# Editing a minibinder against a bacterial tRNA-modifying enzyme

The target is a bacterial tRNA N6-adenosine threonylcarbamoyltransferase: MPMSHVLLGLESSCDDTAAAVLVEGELRASVVSSQADHEKYGGVVPEVASRAHQRLVVPVARRALREAGVAKALALGLDVPFTGVNYLEGHLFSVMIEEPRPPFPHLNLIASGGHTQLVLVREPFRYEVLGRTRDDAAGEAFDKVAQLVGLSYPGGPEIDRLAERGDAGFHDFPRSRPGDYDFSFSGLKTSVRYYLDDFADDERAVLLDEHRADLCASFQQAVVDVLVGALRRGMEETGVEHVAVTGGVSANTALRRQAEALCDEAGACLHVPPMKFCMDNAAMIAVAGYHRLQHEAASPLSLSVQPRLALPGG

The starting binder has 67 residues: MISIEDLEKIAKLGLKLLKQILKIAKNKKSFDKDDFEIIKSELAKIKKPVDKMTDDDGNPIDLYIVI

Folding the sequences together gives this model.
Amino acid sequence: MPMSHVLLGLESSCDDTAAAVLVEGELRASVVSSQADHEKYGGVVPEVASRAHQRLVVPVARRALREAGVAKALALGLDVPFTGVNYLEGHLFSVMIEEPRPPFPHLNLIASGGHTQLVLVREPFRYEVLGRTRDDAAGEAFDKVAQLVGLSYPGGPEIDRLAERGDAGFHDFPRSRPGDYDFSFSGLKTSVRYYLDDFADDERAVLLDEHRADLCASFQQAVVDVLVGALRRGMEETGVEHVAVTGGVSANTALRRQAEALCDEAGACLHVPPMKFCMDNAAMIAVAGYHRLQHEAASPLSLSVQPRLALPGG
Amino acid sequence: MISIEDLEKIAKLGLKLLKQILKIAKNKKSFDKDDFEIIKSELAKIKKPVDKMTDDDGNPIDLYIVI
Repeated sequence: MPMSHVLLGLESSCDDTAAAVLVEGELRASVVSSQADHEKYGGVVPEVASRAHQRLVVPVARRALREAGVAKALALGLDVPFTGVNYLEGHLFSVMIEEPRPPFPHLNLIASGGHTQLVLVREPFRYEVLGRTRDDAAGEAFDKVAQLVGLSYPGGPEIDRLAERGDAGFHDFPRSRPGDYDFSFSGLKTSVRYYLDDFADDERAVLLDEHRADLCASFQQAVVDVLVGALRRGMEETGVEHVAVTGGVSANTALRRQAEALCDEAGACLHVPPMKFCMDNAAMIAVAGYHRLQHEAASPLSLSVQPRLALPGG
Repeated sequence: MISIEDLEKIAKLGLKLLKQILKIAKNKKSFDKDDFEIIKSELAKIKKPVDKMTDDDGNPIDLYIVI
């Protein structure tokens, strides 16, 4: 019987740090520490400054761990292997944390604050990017438009909440589709800005007071149309029977409903991570690492013909 | 055997290791000897409980860390 594994996944993003423990590839423990819970101020800590600081520290910590932690642990005789997982790869594996897991091959639409990509996943670590955003990511567009319509960060959840009672047909925002499977969201954001800029300040305030939910619903529908359209085209071209939608935008209610409807029409099966695993999390990092170790252990010859296997952050 | 309580403890110790690494990295461009000893100490706190664990067949369990 092969030796059993305890795999400790570590993740830091924004105001949170997290750890997850796998035993034989199954999630057995998960803890999160929120920065917000440690600071109760009478004043306000600027959200933008805090997030910029966290984004800078995480890449430095990962590099420092590789240079100091792993090499020094081995030199000091601790013999604890470390590996790194790209957050994009982590999101690909977020639907593999719990059952039901998509079989291979499947399409994976990653929609997050930093990435929007359509990926054909043939096997673990064998994937083909069919398309990606040429400018803003979908989650970035949600955050920017939320700011334009006077909503607090995080913008995606706030737009989702308001759009539930808004008219998605209120305004016909553009659905840009550059190339075959690529995405473009900057024009959509600009269209919202220009629409609002056509009103004087007092008129704009009245518009937002009366129609904020309608603007959110119309904008959200434009984003969802673009994302679901790419899924449809990818399914038609590849013939896959399983589809995943991952990343923080996968928590969006309209996206989930319309992706489900698309898959029902096509006789395909939709996979979306549980809500707690849609954002950056330690469980997805651990699961991606587990599959990497299984891939490397099972096929040393295939590792020698795949020189980029460890390039994601590793 | 491996208890849920032990695995939660390992997860919490992992969180402490990560926070210590981030604290050091926030203020430094490179690690010195004292930083390496701190990291080694935190790693040992994780490895020691795992070294006492066995699978269903009584075999040792390997620890791996993913970031």

The site is largely hydrophobic. In the starting design, binder helix 1 lies across target T17, V21 and V31, and helix 2 meets target L8, L78 and V80. The binder's closing strand, positions 62 to 67, slots between target strands S4 to L10 and P81 to V85, hydrogen-bonding to both backbones.

All structures and binding outcomes here are predicted; none is measured. Each candidate is built from and compared with the reference, the best design so far.

## 1. Positions 36 and 62

How would you characterise the predicted effect on binding of F to V at position 36 with D to G at position 62?

Result: Strongly unfavourable. The model cannot place this candidate reliably. Binder F36 has no lasting target contact in the reference, while D62 pairs with the backbone of target S4 and V6. Flexible glycine may loosen that pairing, though the edits are not tested separately.

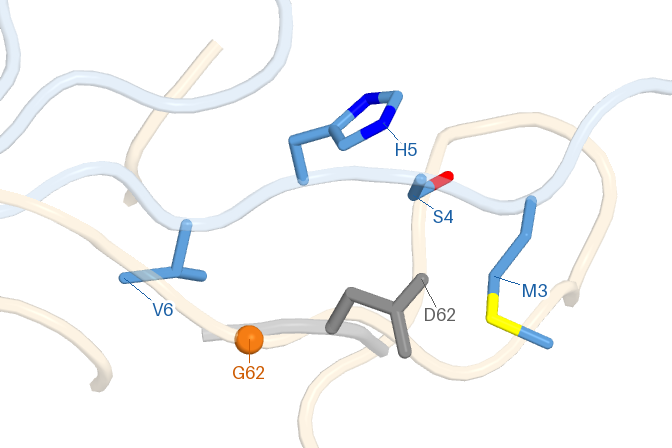
D to G at position 62, overlaid on the reference pose near target M3 to V6, with the old side chain gray, the new orange and the target blue. Throughout, dashed lines are the polar contacts of just the one model drawn; some don't hold up in repeat predictions, and the text doesn't count them.

## 2. Positions 47 and 64

Would K to G at position 47 with Y to L at position 64 be a predicted gain or loss?

Result: A loss, with no dependable bound structure. In the reference, binder K47 rests against target L78 and V80, and Y64 spans target H5, L7, P81 and L293. Both edits shrink a contacting side chain, and glycine may also weaken helix 2.

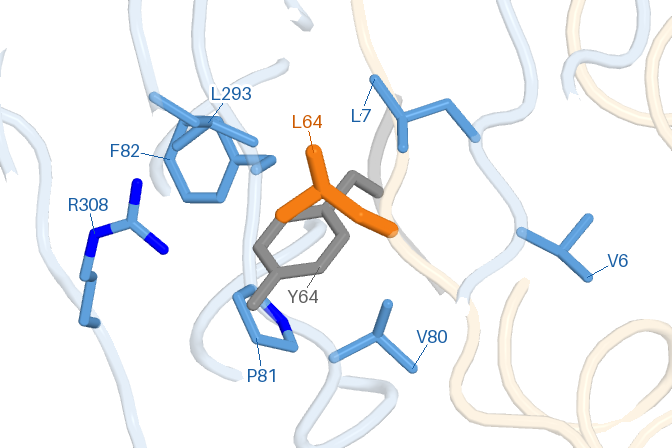
Y to L at position 64, beside target L7, P81 and L293.

## 3. Position 61

Is I to Y at position 61 a predicted upgrade over the reference?

Result: Yes, and this candidate becomes the reference. Binder I61 touches target S4, H5 and V6; tyrosine keeps these and reaches target V23 and E24. Its broad ring and polar tip plausibly suit this mixed surface. Binder V50 also gains contact with target V6.

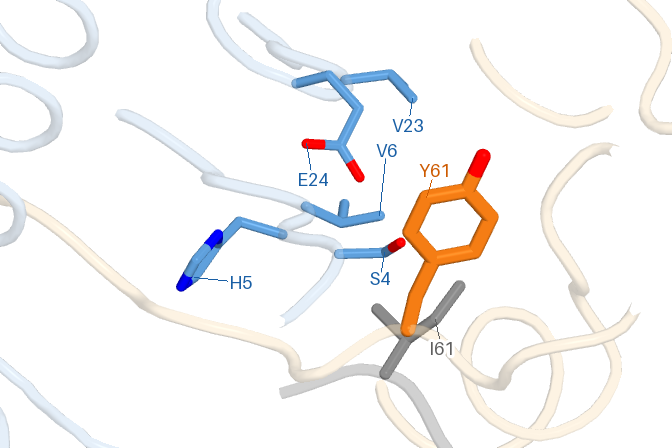
I to Y at position 61, with target S4 to V6, V23 and E24.

## 4. Positions 44 and 65

What is the predicted effect of A to I at position 44 with I to E at position 65?

Result: Binding suffers badly, and the model settles on no convincing complex. Binder A44 makes no regular target contact, but I65 sits among target L8, L10, V80 and F82. Burying a charge in that oily pocket is the likelier cause.

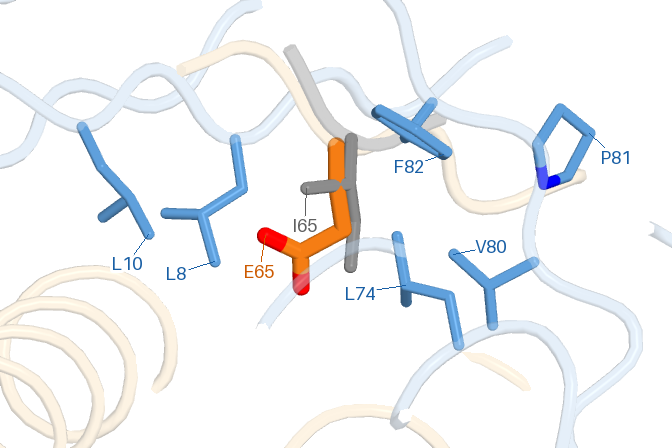
I to E at position 65, among target L8, L10, V80 and F82.

## 5. Position 36

Would F to K at position 36 be a gain or a loss in predicted binding?

Result: A gain, and the edit is carried forward. Binder F36 touches target A73 in the current reference, whereas lysine lies against target L76. Binder L18 and I21 gain target V70, I21 also gains target A73, and contacts with target L65 fade. Lysine may let the neighbouring surfaces settle better while leaving its charge in water.

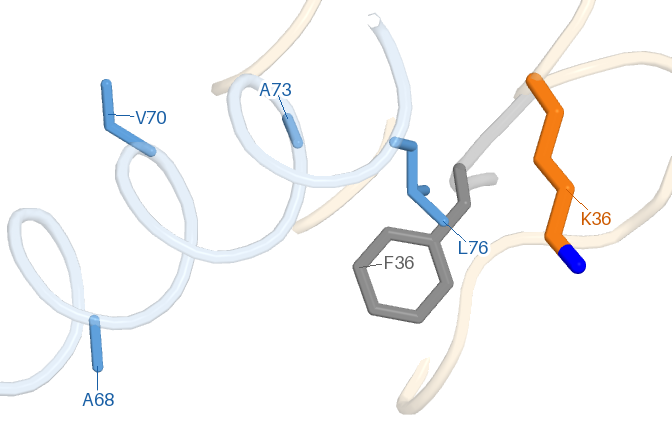
F to K at position 36, near target V70, A73 and L76.

## 6. Position 53

Is M to Q at position 53 an upgrade in the model?

Result: No, it is a steep downgrade, and the binder's placement becomes uncertain. Binder M53 covers target V6. Glutamine is similar in length but polar, which suggests that this loop position needs a hydrophobic side chain.

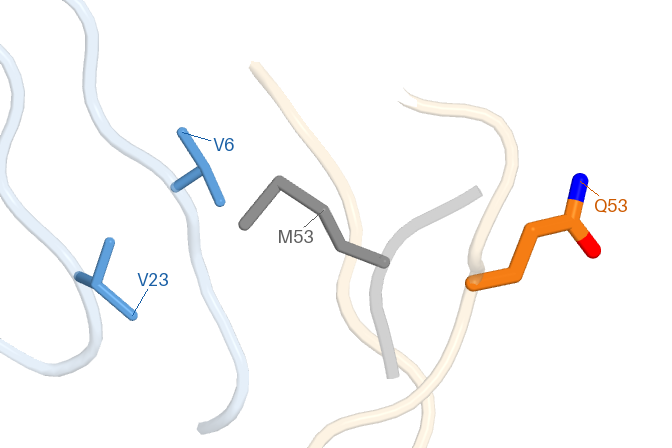
M to Q at position 53, overlaid on the reference pose beside target V6 and V23.

## 7. Positions 8 and 11

How is binding predicted to respond to E to Q at position 8 with A to P at position 11?

Result: Very unfavourably, with no reliable docking. Binder E8 only grazes target A29, while A11 fits against target V31. Proline cannot donate a backbone hydrogen bond and probably distorts helix 1, making it the stronger suspect.

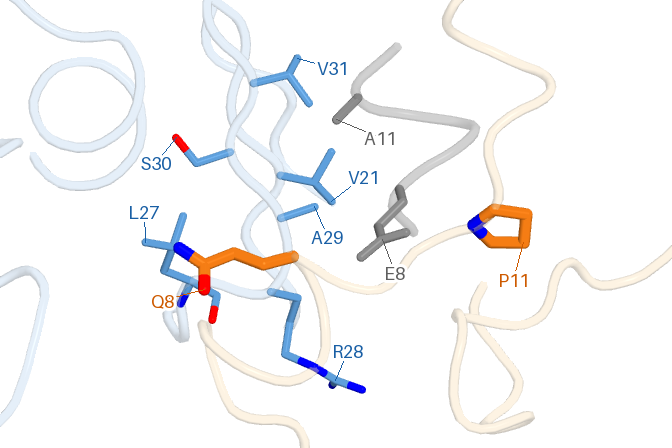
A to P at position 11 and E to Q at position 8, overlaid on the reference pose near target A29 and V31.

## 8. Positions 21 and 40

Would I to A at position 21 with K to L at position 40 be a computed gain or loss?

Result: A loss. Alanine gives up binder I21's hold on target V70 and A73, and binder L18, L22 and F31 also lose contacts along that target helix. Binder L40 meets target L78, where lysine only brushed target G77, but this apparently does not compensate.

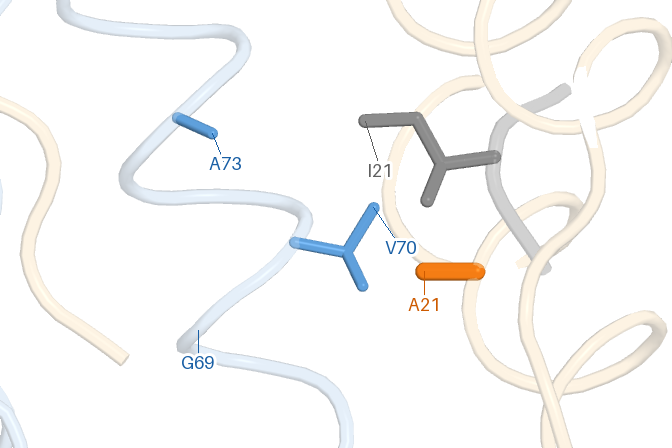
I to A at position 21, facing target G69, V70 and A73.

## 9. Positions 31 and 62

Is F to I at position 31 with D to S at position 62 a predicted upgrade?

Result: No, it is a downgrade. Binder F31 spreads over target K72, A73 and L76, while isoleucine reaches only the last. Binder S62 preserves the backbone pairing, so the missing ring is the more plausible explanation.

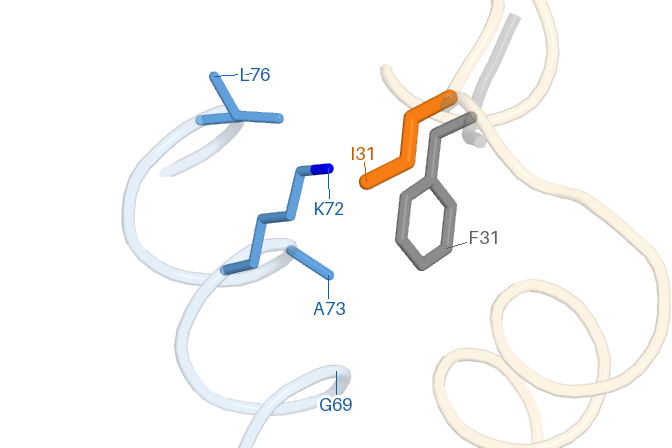
F to I at position 31, beside target K72, A73 and L76.

## 10. Positions 47 and 67

What effect on binding is expected from K to L at position 47 with I to V at position 67?

Result: An unfavourable one. Either side chain at binder position 47 touches target V80. Binder V67 keeps its backbone bonds and target L10, but loses isoleucine's contacts with target V70, A71, L74 and F82. The shorter side chain probably underfills this pocket.

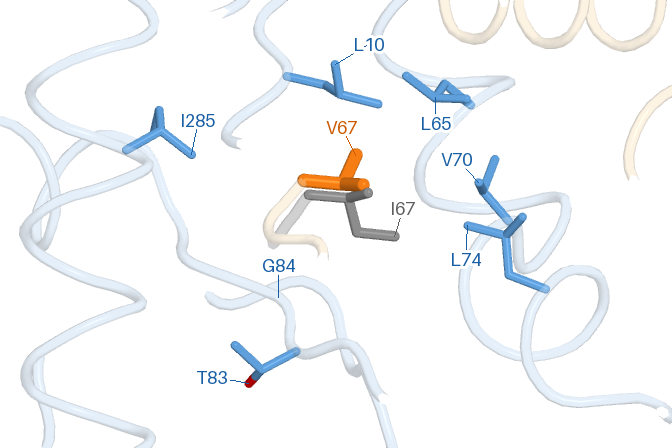
I to V at position 67, near target L10, V70 and L74.

## 11. Position 30

Would S to D at position 30 be a predicted gain or loss?

Result: Neither one, so the reference stands. Binder S30 has no lasting target contact, and aspartate forms a salt bridge with target K72. Such a bridge may barely repay the cost of drawing its charges away from water.

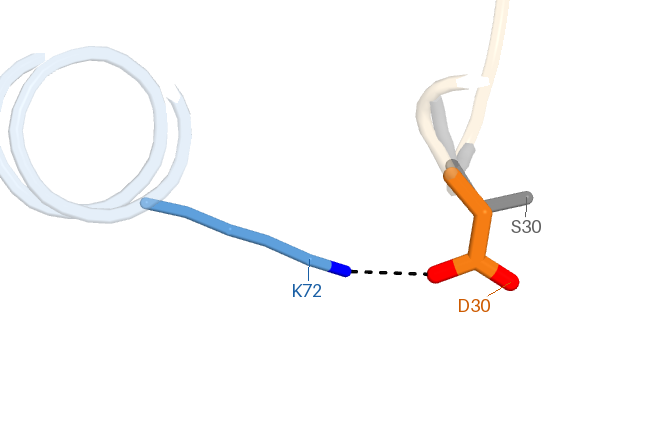
S to D at position 30, with target K72.

## 12. Positions 15 and 63

Is L to M at position 15 with L to K at position 63 a computed upgrade?

Result: No, it is a large downgrade. Binder M15 keeps leucine's contacts and adds target V32. Binder K63, however, only skims target V6 and V80, which leucine sits firmly against. A charge on this hydrophobic patch may be the main cost, though binder L18, I21 and F31 lose contacts too.

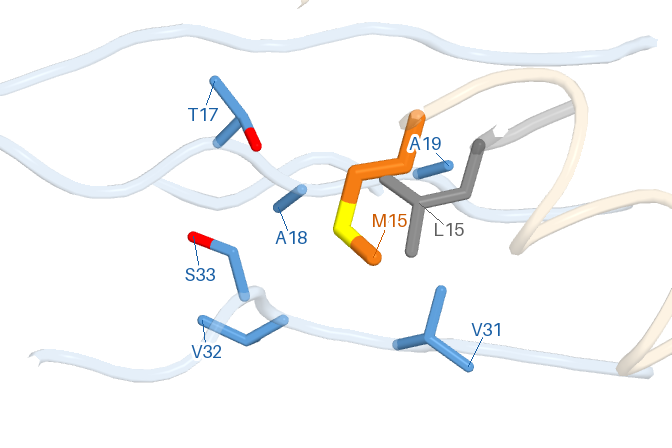
L to M at position 15, near target T17 to A19 and V31 to S33.

## 13. Positions 4 and 62

How would you characterise the predicted effect of I to E at position 4 with D to K at position 62?

Result: Favourable, and both edits enter the reference. Binder I4 makes no regular target contact, whereas glutamate forms a salt bridge with target R28. Binder K62 keeps the backbone pairing and lays its long side chain against target M3 and P81. Either edit could be responsible.

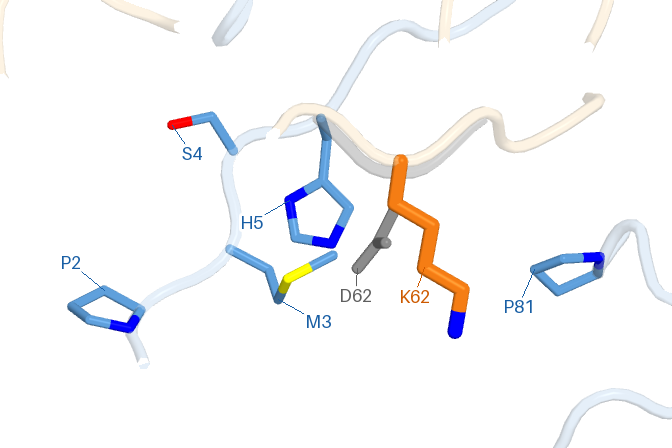
D to K at position 62, near target M3, S4 and P81.

## 14. Positions 10 and 22

Would I to A at position 10 with L to F at position 22 be a gain or a loss in the model?

Result: A heavy loss. Binder A10 gives up isoleucine's contact with target V21. Binder F22 keeps target R66 and adds target S12 and L65, but binder I21 and F31 come away from target A73. A gap at one position and crowding at the other may unseat helix 1.

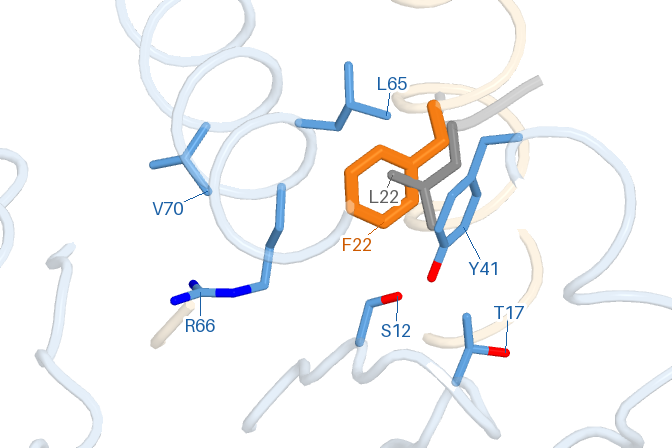
L to F at position 22, beside target S12, L65 and R66.

## 15. Positions 15 and 25

Is L to V at position 15 with A to L at position 25 a predicted upgrade?

Result: Yes, and both are kept. Binder V15 retains target A18 and V31, trading target T17 and S33 for A19, while binder K19 picks up target T17. Binder L25 reaches target G69, which alanine does not. Leucine may fill the room beside that glycine, but the credit cannot be divided.

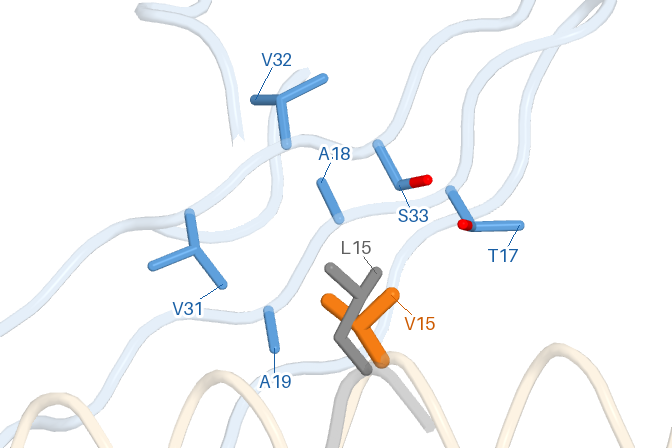
L to V at position 15, with target A18, A19 and V31.

## 16. Positions 16 and 32

What is the computed effect of K to I at position 16 with D to S at position 32?

Result: Neutral; binding is essentially unaltered and the reference stays. Neither binder position has a lasting target contact before or after, which may explain the tolerance.

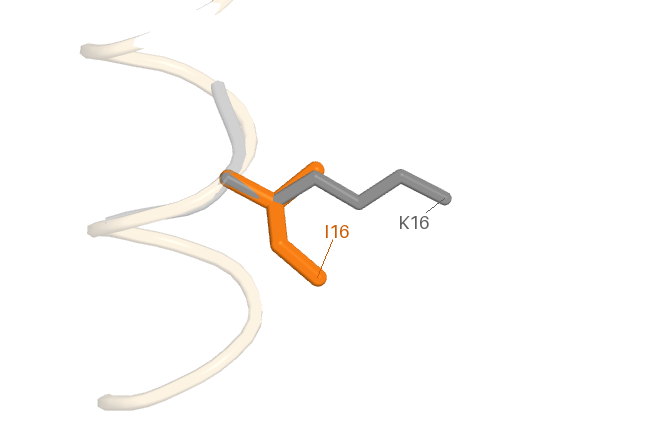
K to I at position 16, with no target residue close enough to draw.

## 17. Positions 2 and 43

Would I to V at position 2 with L to I at position 43 be a predicted gain or loss?

Result: Neither one, and the edits are not kept. Binder position 2 grazes target R28 either way. Binder I43 meets target V80, where leucine brushes target L74 and G77. Both swaps preserve hydrophobic character, which seems sufficient here.

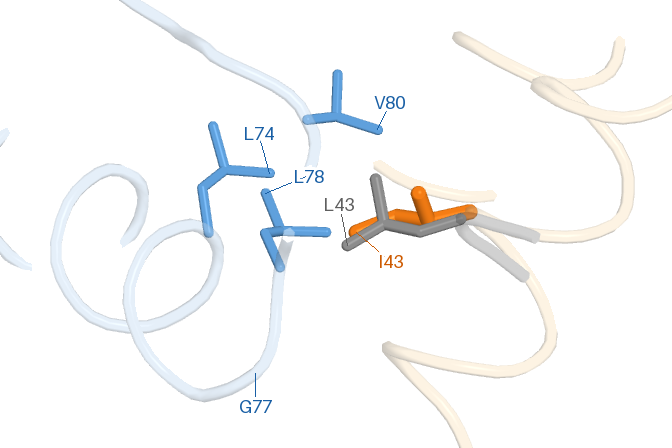
L to I at position 43, near target L74, G77 and V80.

## What this target wants

The best design is candidate 15, carrying binder E4, V15, L25, K36, Y61 and K62: MISEEDLEKIAKLGVKLLKQILKILKNKKSFDKDDKEIIKSELAKIKKPVDKMTDDDGNPYKLYIVI

It is predicted to bind far better than the start, with a confidently modelled interface.

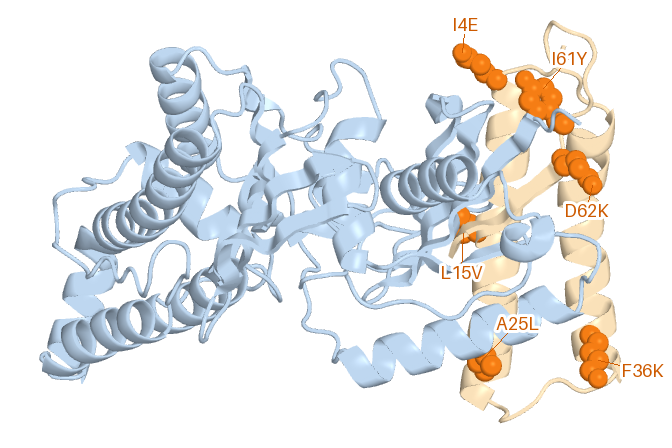
The final complex, with the target pale blue, the binder pale orange and the changed side chains as orange spheres.

The predictions favour a binder strand paired with both target strands and anchored by hydrophobic side chains: L63, Y64, I65, V66 and I67. Beside it, the single edits support tyrosine at binder position 61 and methionine at 53, both covering target V6.

Along binder helix 1, they favour hydrophobic I10, A11 and V15 against target V21 and V31. Binder I21, L25 and aromatic F31 cover the target helix from G69 to L76, and lysine outperforms phenylalanine at binder position 36. Added salt bridges are less persuasive: the one to target K72 brings no predicted gain, and the one to target R28 is not a steady feature of the final interface.

The predictions argue against a polar side chain at binder position 53. Paired edits also caution against charges at binder positions 63 and 65, proline in helix 1, glycine at 47 or 62, and smaller side chains at 10, 21, 31, 64 and 67.